# Shaping a minibinder for a HicA family toxin

The binder covers a strand surface and a neighbouring helix on a HicA family addiction module toxin from Bacteria candidate phyla. Isoleucines and a leucine lie there among polar and positively charged side chains.

Target sequence: MKLPVLKPRTLIKVLNKLEFYEVRKTGSHVILANKTSKQIISVPVHENKDIKKGLLRSIIRQTGLTVKEFIEML

Starting minibinder, 81 residues: SWRRDFSWAERGALEFVRHHEAASGEEADYYRRIAQAFLFNGQAILELAAEEIQQQGGDGQVEQQIRERFARLAALRRRLQ

In silico complex, binder last:
Amino acid sequence: MKLPVLKPRTLIKVLNKLEFYEVRKTGSHVILANKTSKQIISVPVHENKDIKKGLLRSIIRQTGLTVKEFIEML
Amino acid sequence: SWRRDFSWAERGALEFVRHHEAASGEEADYYRRIAQAFLFNGQAILELAAEEIQQQGGDGQVEQQIRERFARLAALRRRLQ
Repeated sequence: MKLPVLKPRTLIKVLNKLEFYEVRKTGSHVILANKTSKQIISVPVHENKDIKKGLLRSIIRQTGLTVKEFIEML
Repeated sequence: SWRRDFSWAERGALEFVRHHEAASGEEADYYRRIAQAFLFNGQAILELAAEEIQQQGGDGQVEQQIRERFARLAALRRRLQ
């Protein structure tokens, strides 16, 4: 299944559903942590641009979801 | 481009590798985990770029650039141990 095109806000909403919440923001990234797993995910948020495919693939992989599962949570 | 995307991930990783090196205990572990998130991003960006170049029939110069960046990621990972 092809990777979707989405904005950082949309990706962060899915991450919030997976219990990742912002713990830090740098100038260009939001850093989210899951308190149960202690996993940390970094999302680039500079400019109002679509998340690039390589970055989105990385982040989906870090959640443990398949692309299909991720798309179903949109 | 994949080069710009990788540069963002690499810069983030390096920033937090440096924070990790300057910290101790639980704080160092926190920075290590953040650096690892950027390294995962960089790794995936390079893997996708390599797949796309291979699908296009290869390109020796681009492939060498990708290998060099994998080596840079490996160096940053070693600094987190």

Every binding effect described here is a computational judgment of a modelled interface, so neither structures nor outcomes are measured. Each design mutates the current lead, the best design so far, and is compared with it. Target residues are marked as such; all others belong to the binder.

## 1. What does R33Y do on helix 2?

Prediction: R33Y ranks far worse. R33 lies against target I40, whereas the tyrosine design cannot be placed reliably. A rigid ring may be a poor substitute for a flexible, charged chain.

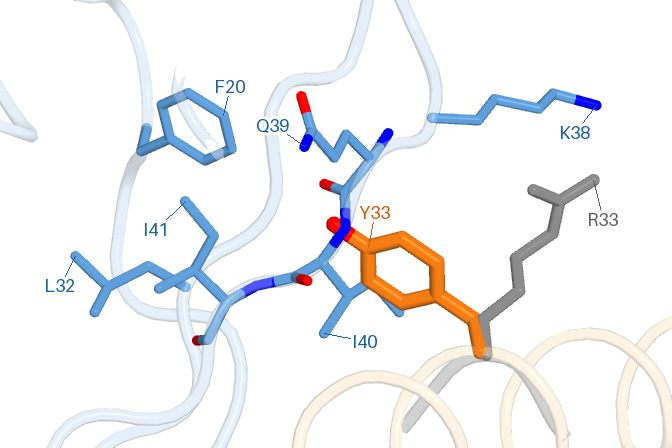
R33Y overlaid on the earlier pose near target K38 and I40, with the old side chain gray, the new orange and target residues blue. Throughout, dashed lines are the polar contacts of just the one model drawn; the text goes by what most predictions agree on, which may be fewer bonds.

## 2. How does A44T/E47A fare?

Prediction: It ranks worse. On helix 2, A44 grazes target G54 and S58, and E47 grazes target R61. The mutant's placement is uncertain, and either added bulk or lost charge could be responsible.

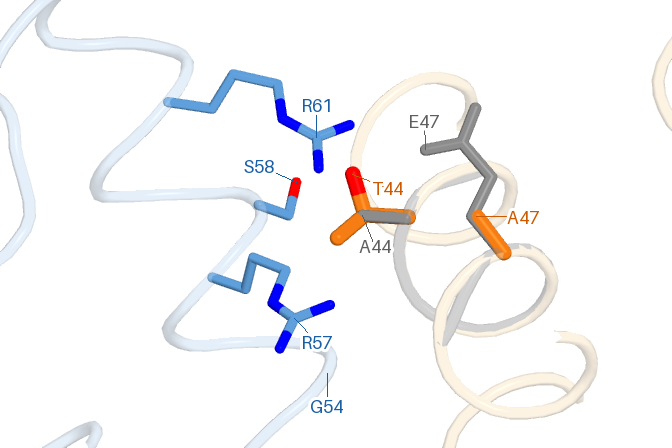
A44T/E47A overlaid on the earlier pose near target G54, S58 and R61.

## 3. What about A37I/F40I/E52D?

Prediction: This helix 2 trio is predicted to be very damaging. A37 nestles against target I40 and I41, while F40 meets target Q62 and hydrogen-bonds through its backbone to target S58. E52 has no lasting contact. No dependable complex emerges; crowding at 37 is one possible cause.

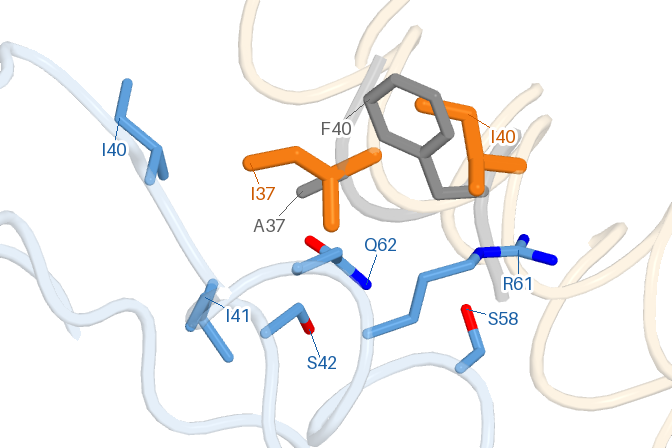
A37I and F40I with target I40, I41, S58 and Q62.

## 4. What follows from A44Q?

Prediction: Predicted binding is greatly reduced. Alanine only brushes target G54 and S58, yet glutamine leaves the binder without a convincing position. Light contact may conceal a tight space.

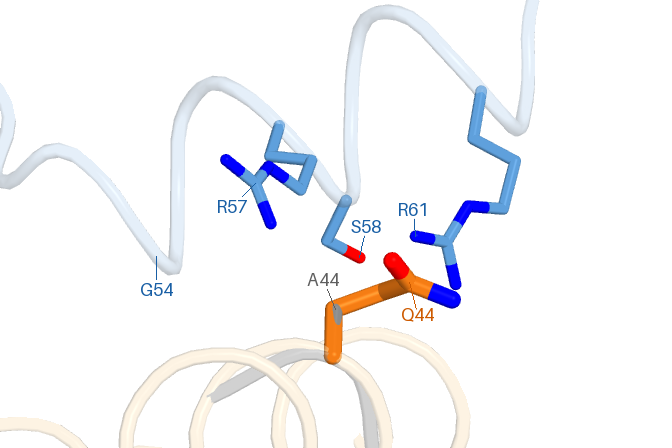
A44Q overlaid on the earlier pose beside target G54 and S58.

## 5. How does F38L compare?

Prediction: The design ranks worse. F38 on helix 2 rests on target H29, I31 and S42; with leucine, the arrangement is uncertain. Leucine is also hydrophobic, but probably cannot replace the ring's broad face.

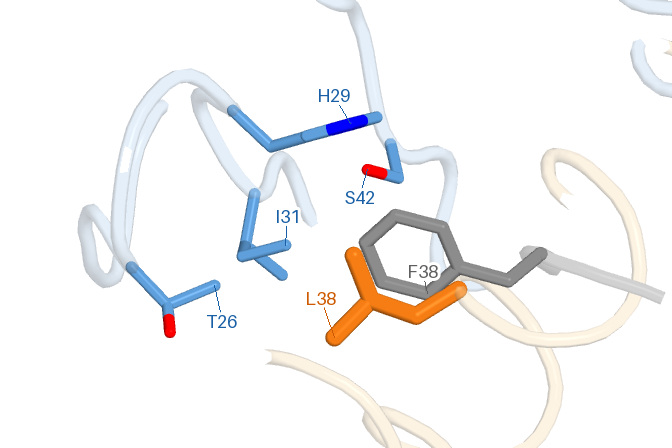
F38L among target T26, H29, I31 and S42.

## 6. What happens with W8D on helix 1?

Prediction: Predicted binding is greatly improved, and W8D enters the current lead. Tryptophan leans on target S28 and H46, whereas aspartate just skims target H29 and H46. D5 gains a salt bridge to target K52, and R4 no longer sits near the like-charged target K49, though F16 loses target I31. A small acidic residue may suit this lysine-bearing edge.

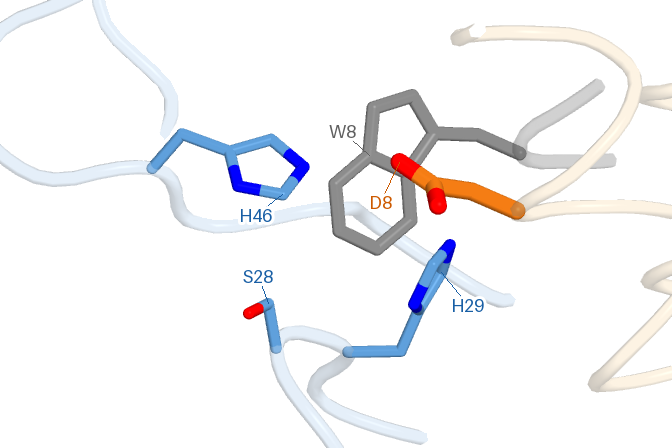
W8D beside target S28, H29 and H46.

## 7. Where does Y31Q/I34M/F40N rank?

Prediction: It ranks better, and all three helix 2 mutations carry forward. Q31 gives up a faint contact with target R24, and M34 keeps target I31 and I40. Position 40 trades its backbone hydrogen bond to target S58 for a hydrogen bond to target Q62, a natural partner for an amide.

F16 regains target I31, while N41, A44 and E47 lose interactions with target Q62, S58 and R61, respectively. No single mutation can take the credit.

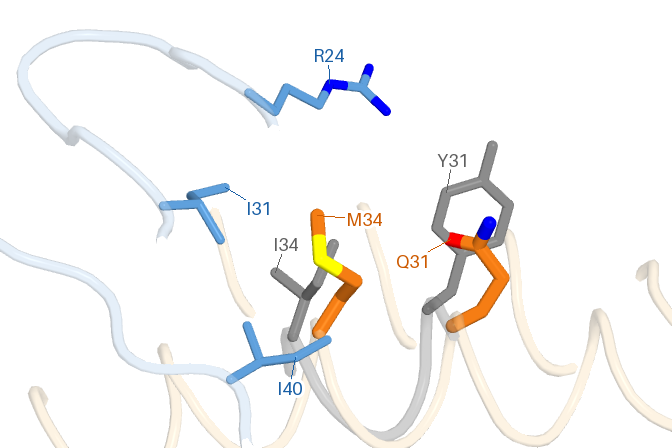
I34M and Y31Q with target R24, I31 and I40.

## 8. What does E15Q/Y30F/A44L bring?

Prediction: The combination ranks far worse. In the current lead, E15 on helix 1 forms a salt bridge with target R24, Y30 touches target I40, and A44 skims the target helix. The mutant has no reliable placement. Crowding at 44 would fit design 4, but the other mutations may contribute.

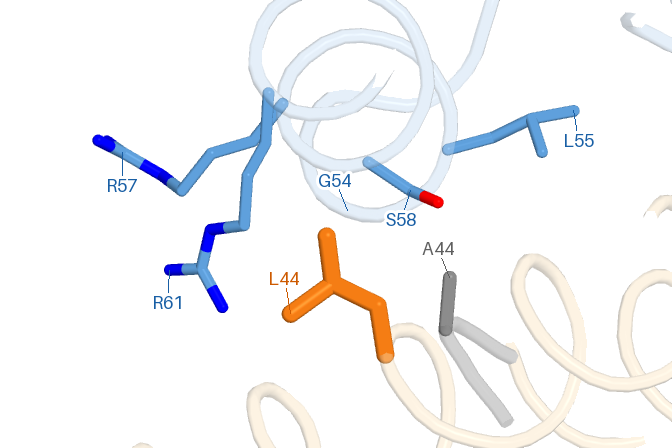
A44L facing target G54, L55 and S58.

## 9. And E15T/R33E/E51Q?

Prediction: Predicted binding falls sharply. E15 and E51 form salt bridges with target R24 and R57, respectively, and R33 hydrogen-bonds to the backbone of target K38. The replacements lack the chemistry for those interactions, which may explain why no trustworthy complex appears.

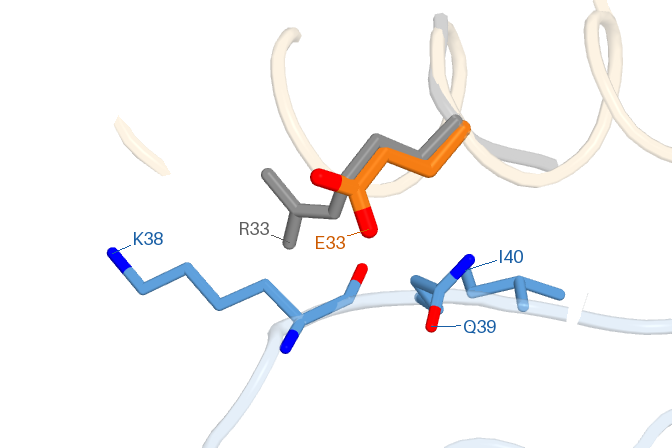
R33E overlaid on the earlier pose near target K38, Q39 and I40.

## 10. What is the effect of F38Y?

Prediction: F38Y is predicted to be highly damaging. The ring keeps target H29 and I31 but loses target T26 and S42. F16 also leaves target I31, although L48 gains target K53. The extra hydroxyl seems hard to accommodate here.

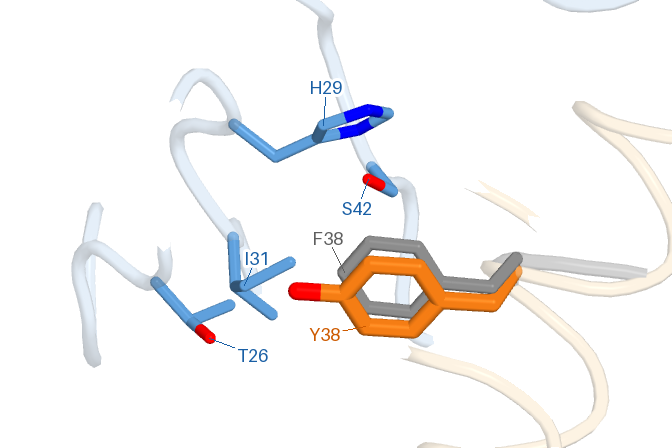
F38Y among target T26, H29, I31 and S42.

## 11. How does H19R play out on helix 1?

Prediction: H19R is predicted to be tolerated, ranking about level, and is not kept. Histidine has no persistent contact; arginine approaches the like-charged target R24. Solvent may soften the repulsion.

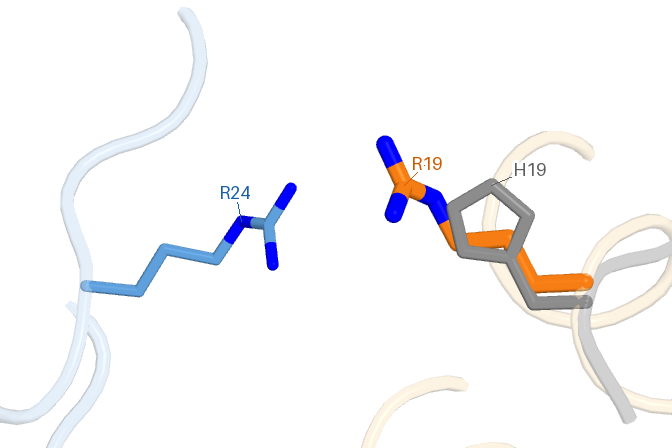
H19R near target R24.

## 12. What comes of M34I/L48Q?

Prediction: Predicted binding is improved, making this the current lead. The restored I34 contacts target I31 and I40, as methionine does. Farther along helix 2, Q48 keeps leucine's contact with target G54 and adds a hydrogen bond to its backbone, while E51 loses its salt bridge to target R57. The new bond may help, but neither mutation is tested alone.

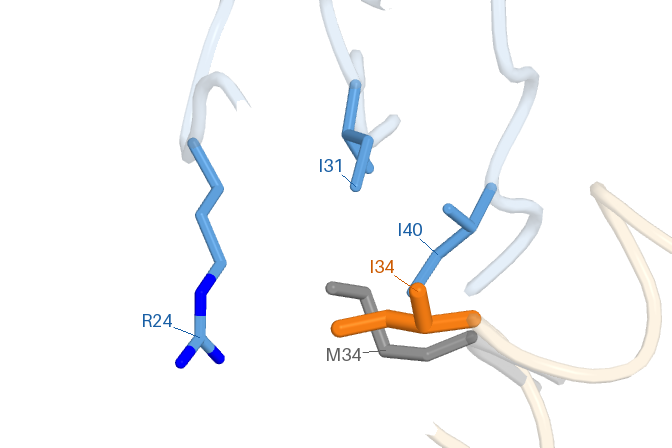
M34I with target R24, I31 and I40.

## 13. Where does N41Q leave the design?

Prediction: It ranks far worse. N41 on helix 2 hydrogen-bonds to the backbone of target S42 and touches target L55. Glutamine keeps both and adds hydrogen bonds to target H29 and S42. However, E15 loses its hydrogen bond to target T26, and F16 loses target I31. The longer side chain may gain local bonds at the expense of helix 1's fit.

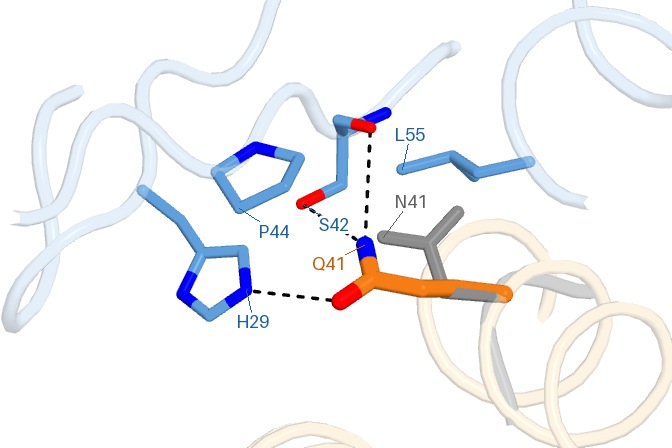
N41Q among target H29, S42, P44 and L55.

## 14. What does Q31R do?

Prediction: Predicted binding is essentially unchanged, so Q31 stays. Glutamine scarcely reaches target R24, and arginine finds no steady partner. N41 gains a hydrogen bond to target S42, while E15 and F16 lose the same contacts as in design 13. Those losses alone therefore cannot explain that earlier result.

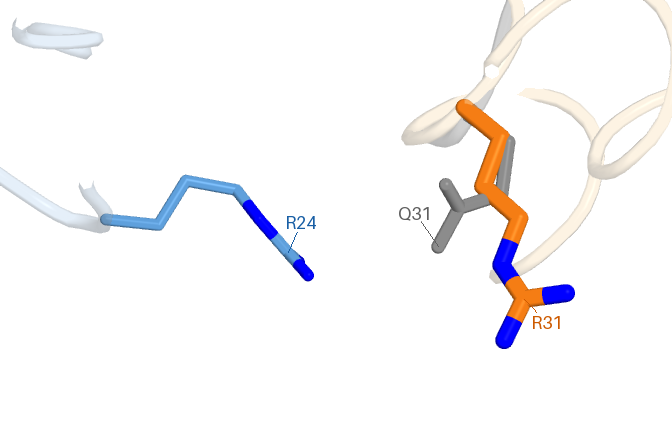
Q31R near target R24.

## 15. How does D5E/A44T compare?

Prediction: The pair ranks far worse. E5 preserves the salt bridge to target K52. T44 presses on target G54, which alanine only grazes, while N40 loses target Q62 and Q48 stops packing against target G54. Threonine plausibly wedges the helices apart, though D5E cannot be cleared.

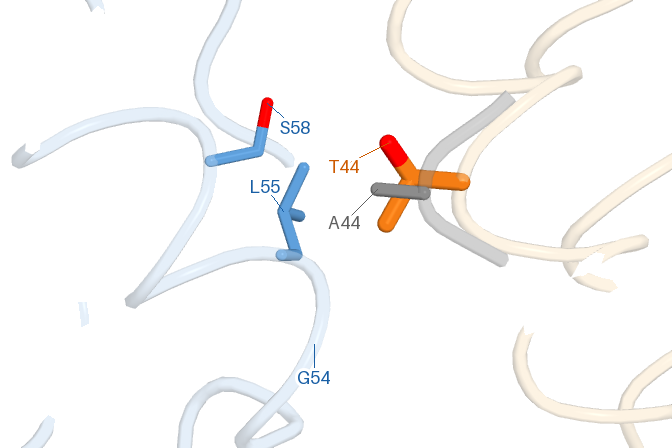
A44T facing target G54, L55 and S58.

## 16. What happens with I34R?

Prediction: Predicted binding is strongly reduced. Arginine retains target I40 but loses target I31 and approaches target R24. Although E15 gains a salt bridge to that target arginine, poorer hydrophobic packing and charge repulsion probably dominate.

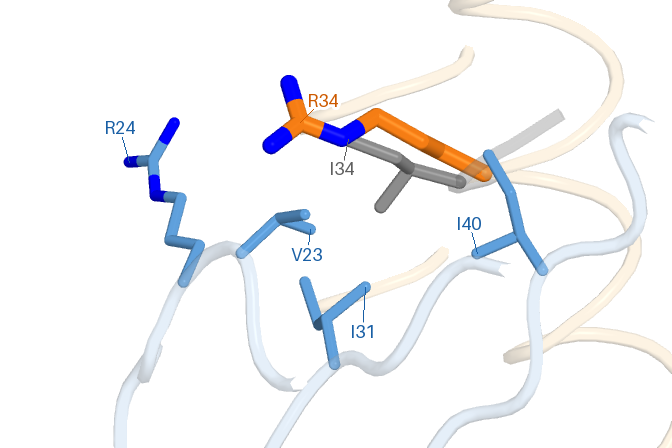
I34R with target V23, R24, I31 and I40.

## 17. What about R33H/A37E/F38A?

Prediction: This set is predicted to be severely damaging. It removes the arginine that bonds to target K38, puts a charge beside target I40 and I41, and strips away the ring covering target H29 and I31. No reliable complex results, and any of these changes could contribute.

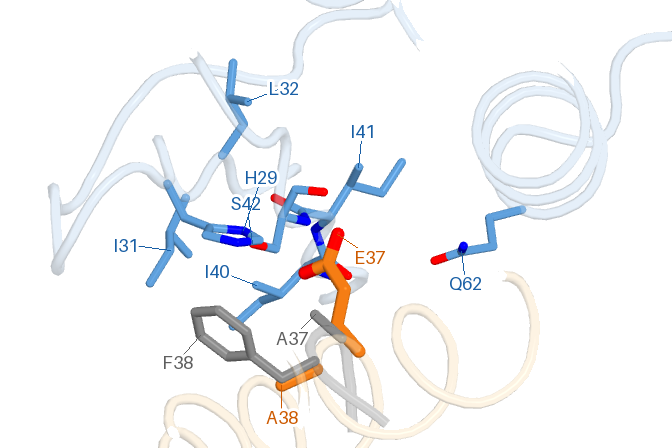
F38A and A37E overlaid on the earlier pose near target H29, I31, I40 and I41.

## 18. How does F16A/R33D/F38Y fare?

Prediction: It ranks far worse. A16 loses phenylalanine's contacts with target R24, T26 and I31. D33 keeps target I40 but loses target K38. Y38 hydrogen-bonds to target T26 and leaves target S42, where N41 gains contacts. E15 and I34 also lose target T26 and I31, respectively. The new polar bonds apparently cannot offset these losses.

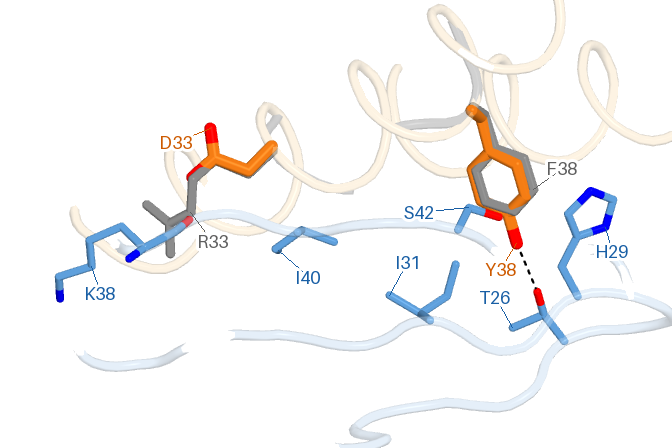
F38Y and R33D with target T26, I31, K38 and I40.

## What does this target want from a binder?

Design 12 is best overall and ranks far better than the start, carrying W8D/Y31Q/F40N/L48Q.

Final sequence: SWRRDFSDAERGALEFVRHHEAASGEEADYQRRIAQAFLNNGQAILEQAAEEIQQQGGDGQVEQQIRERFARLAALRRRLQ

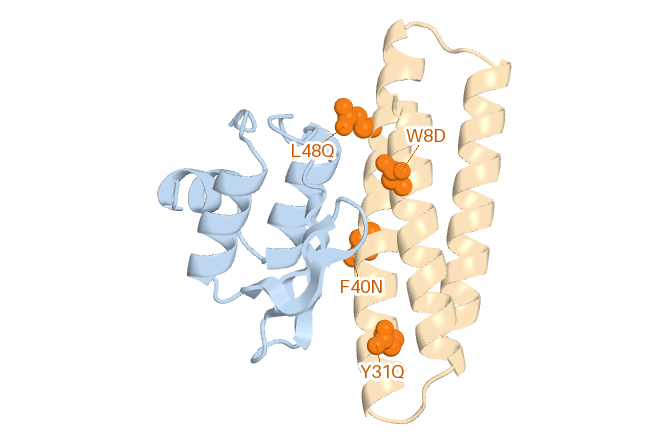
The final complex, with the target pale blue, the binder pale orange and side chains differing from the start as orange spheres.

The predictions favor a hydrophobic centre over target I31 and I40, built from F16, Y30, I34, a small A37 and F38. Phenylalanine outranks both leucine and tyrosine at 38.

Around that centre, they favor polar side chains that reach the target backbone: R33 to target K38, N41 to target S42 and Q48 to target G54. N40 and E15 add hydrogen bonds to target Q62 and T26, and D5 pairs with target K52. Aspartate is strongly preferred to tryptophan at 8, whereas support for N40 and Q48 comes only from combined mutations.

The predictions argue against enlarging A44, lengthening N41, replacing R33 or putting arginine at 34. Positions 19 and 31 accept arginine with little change. On this surface, a side chain's fit appears to matter more than extra contacts.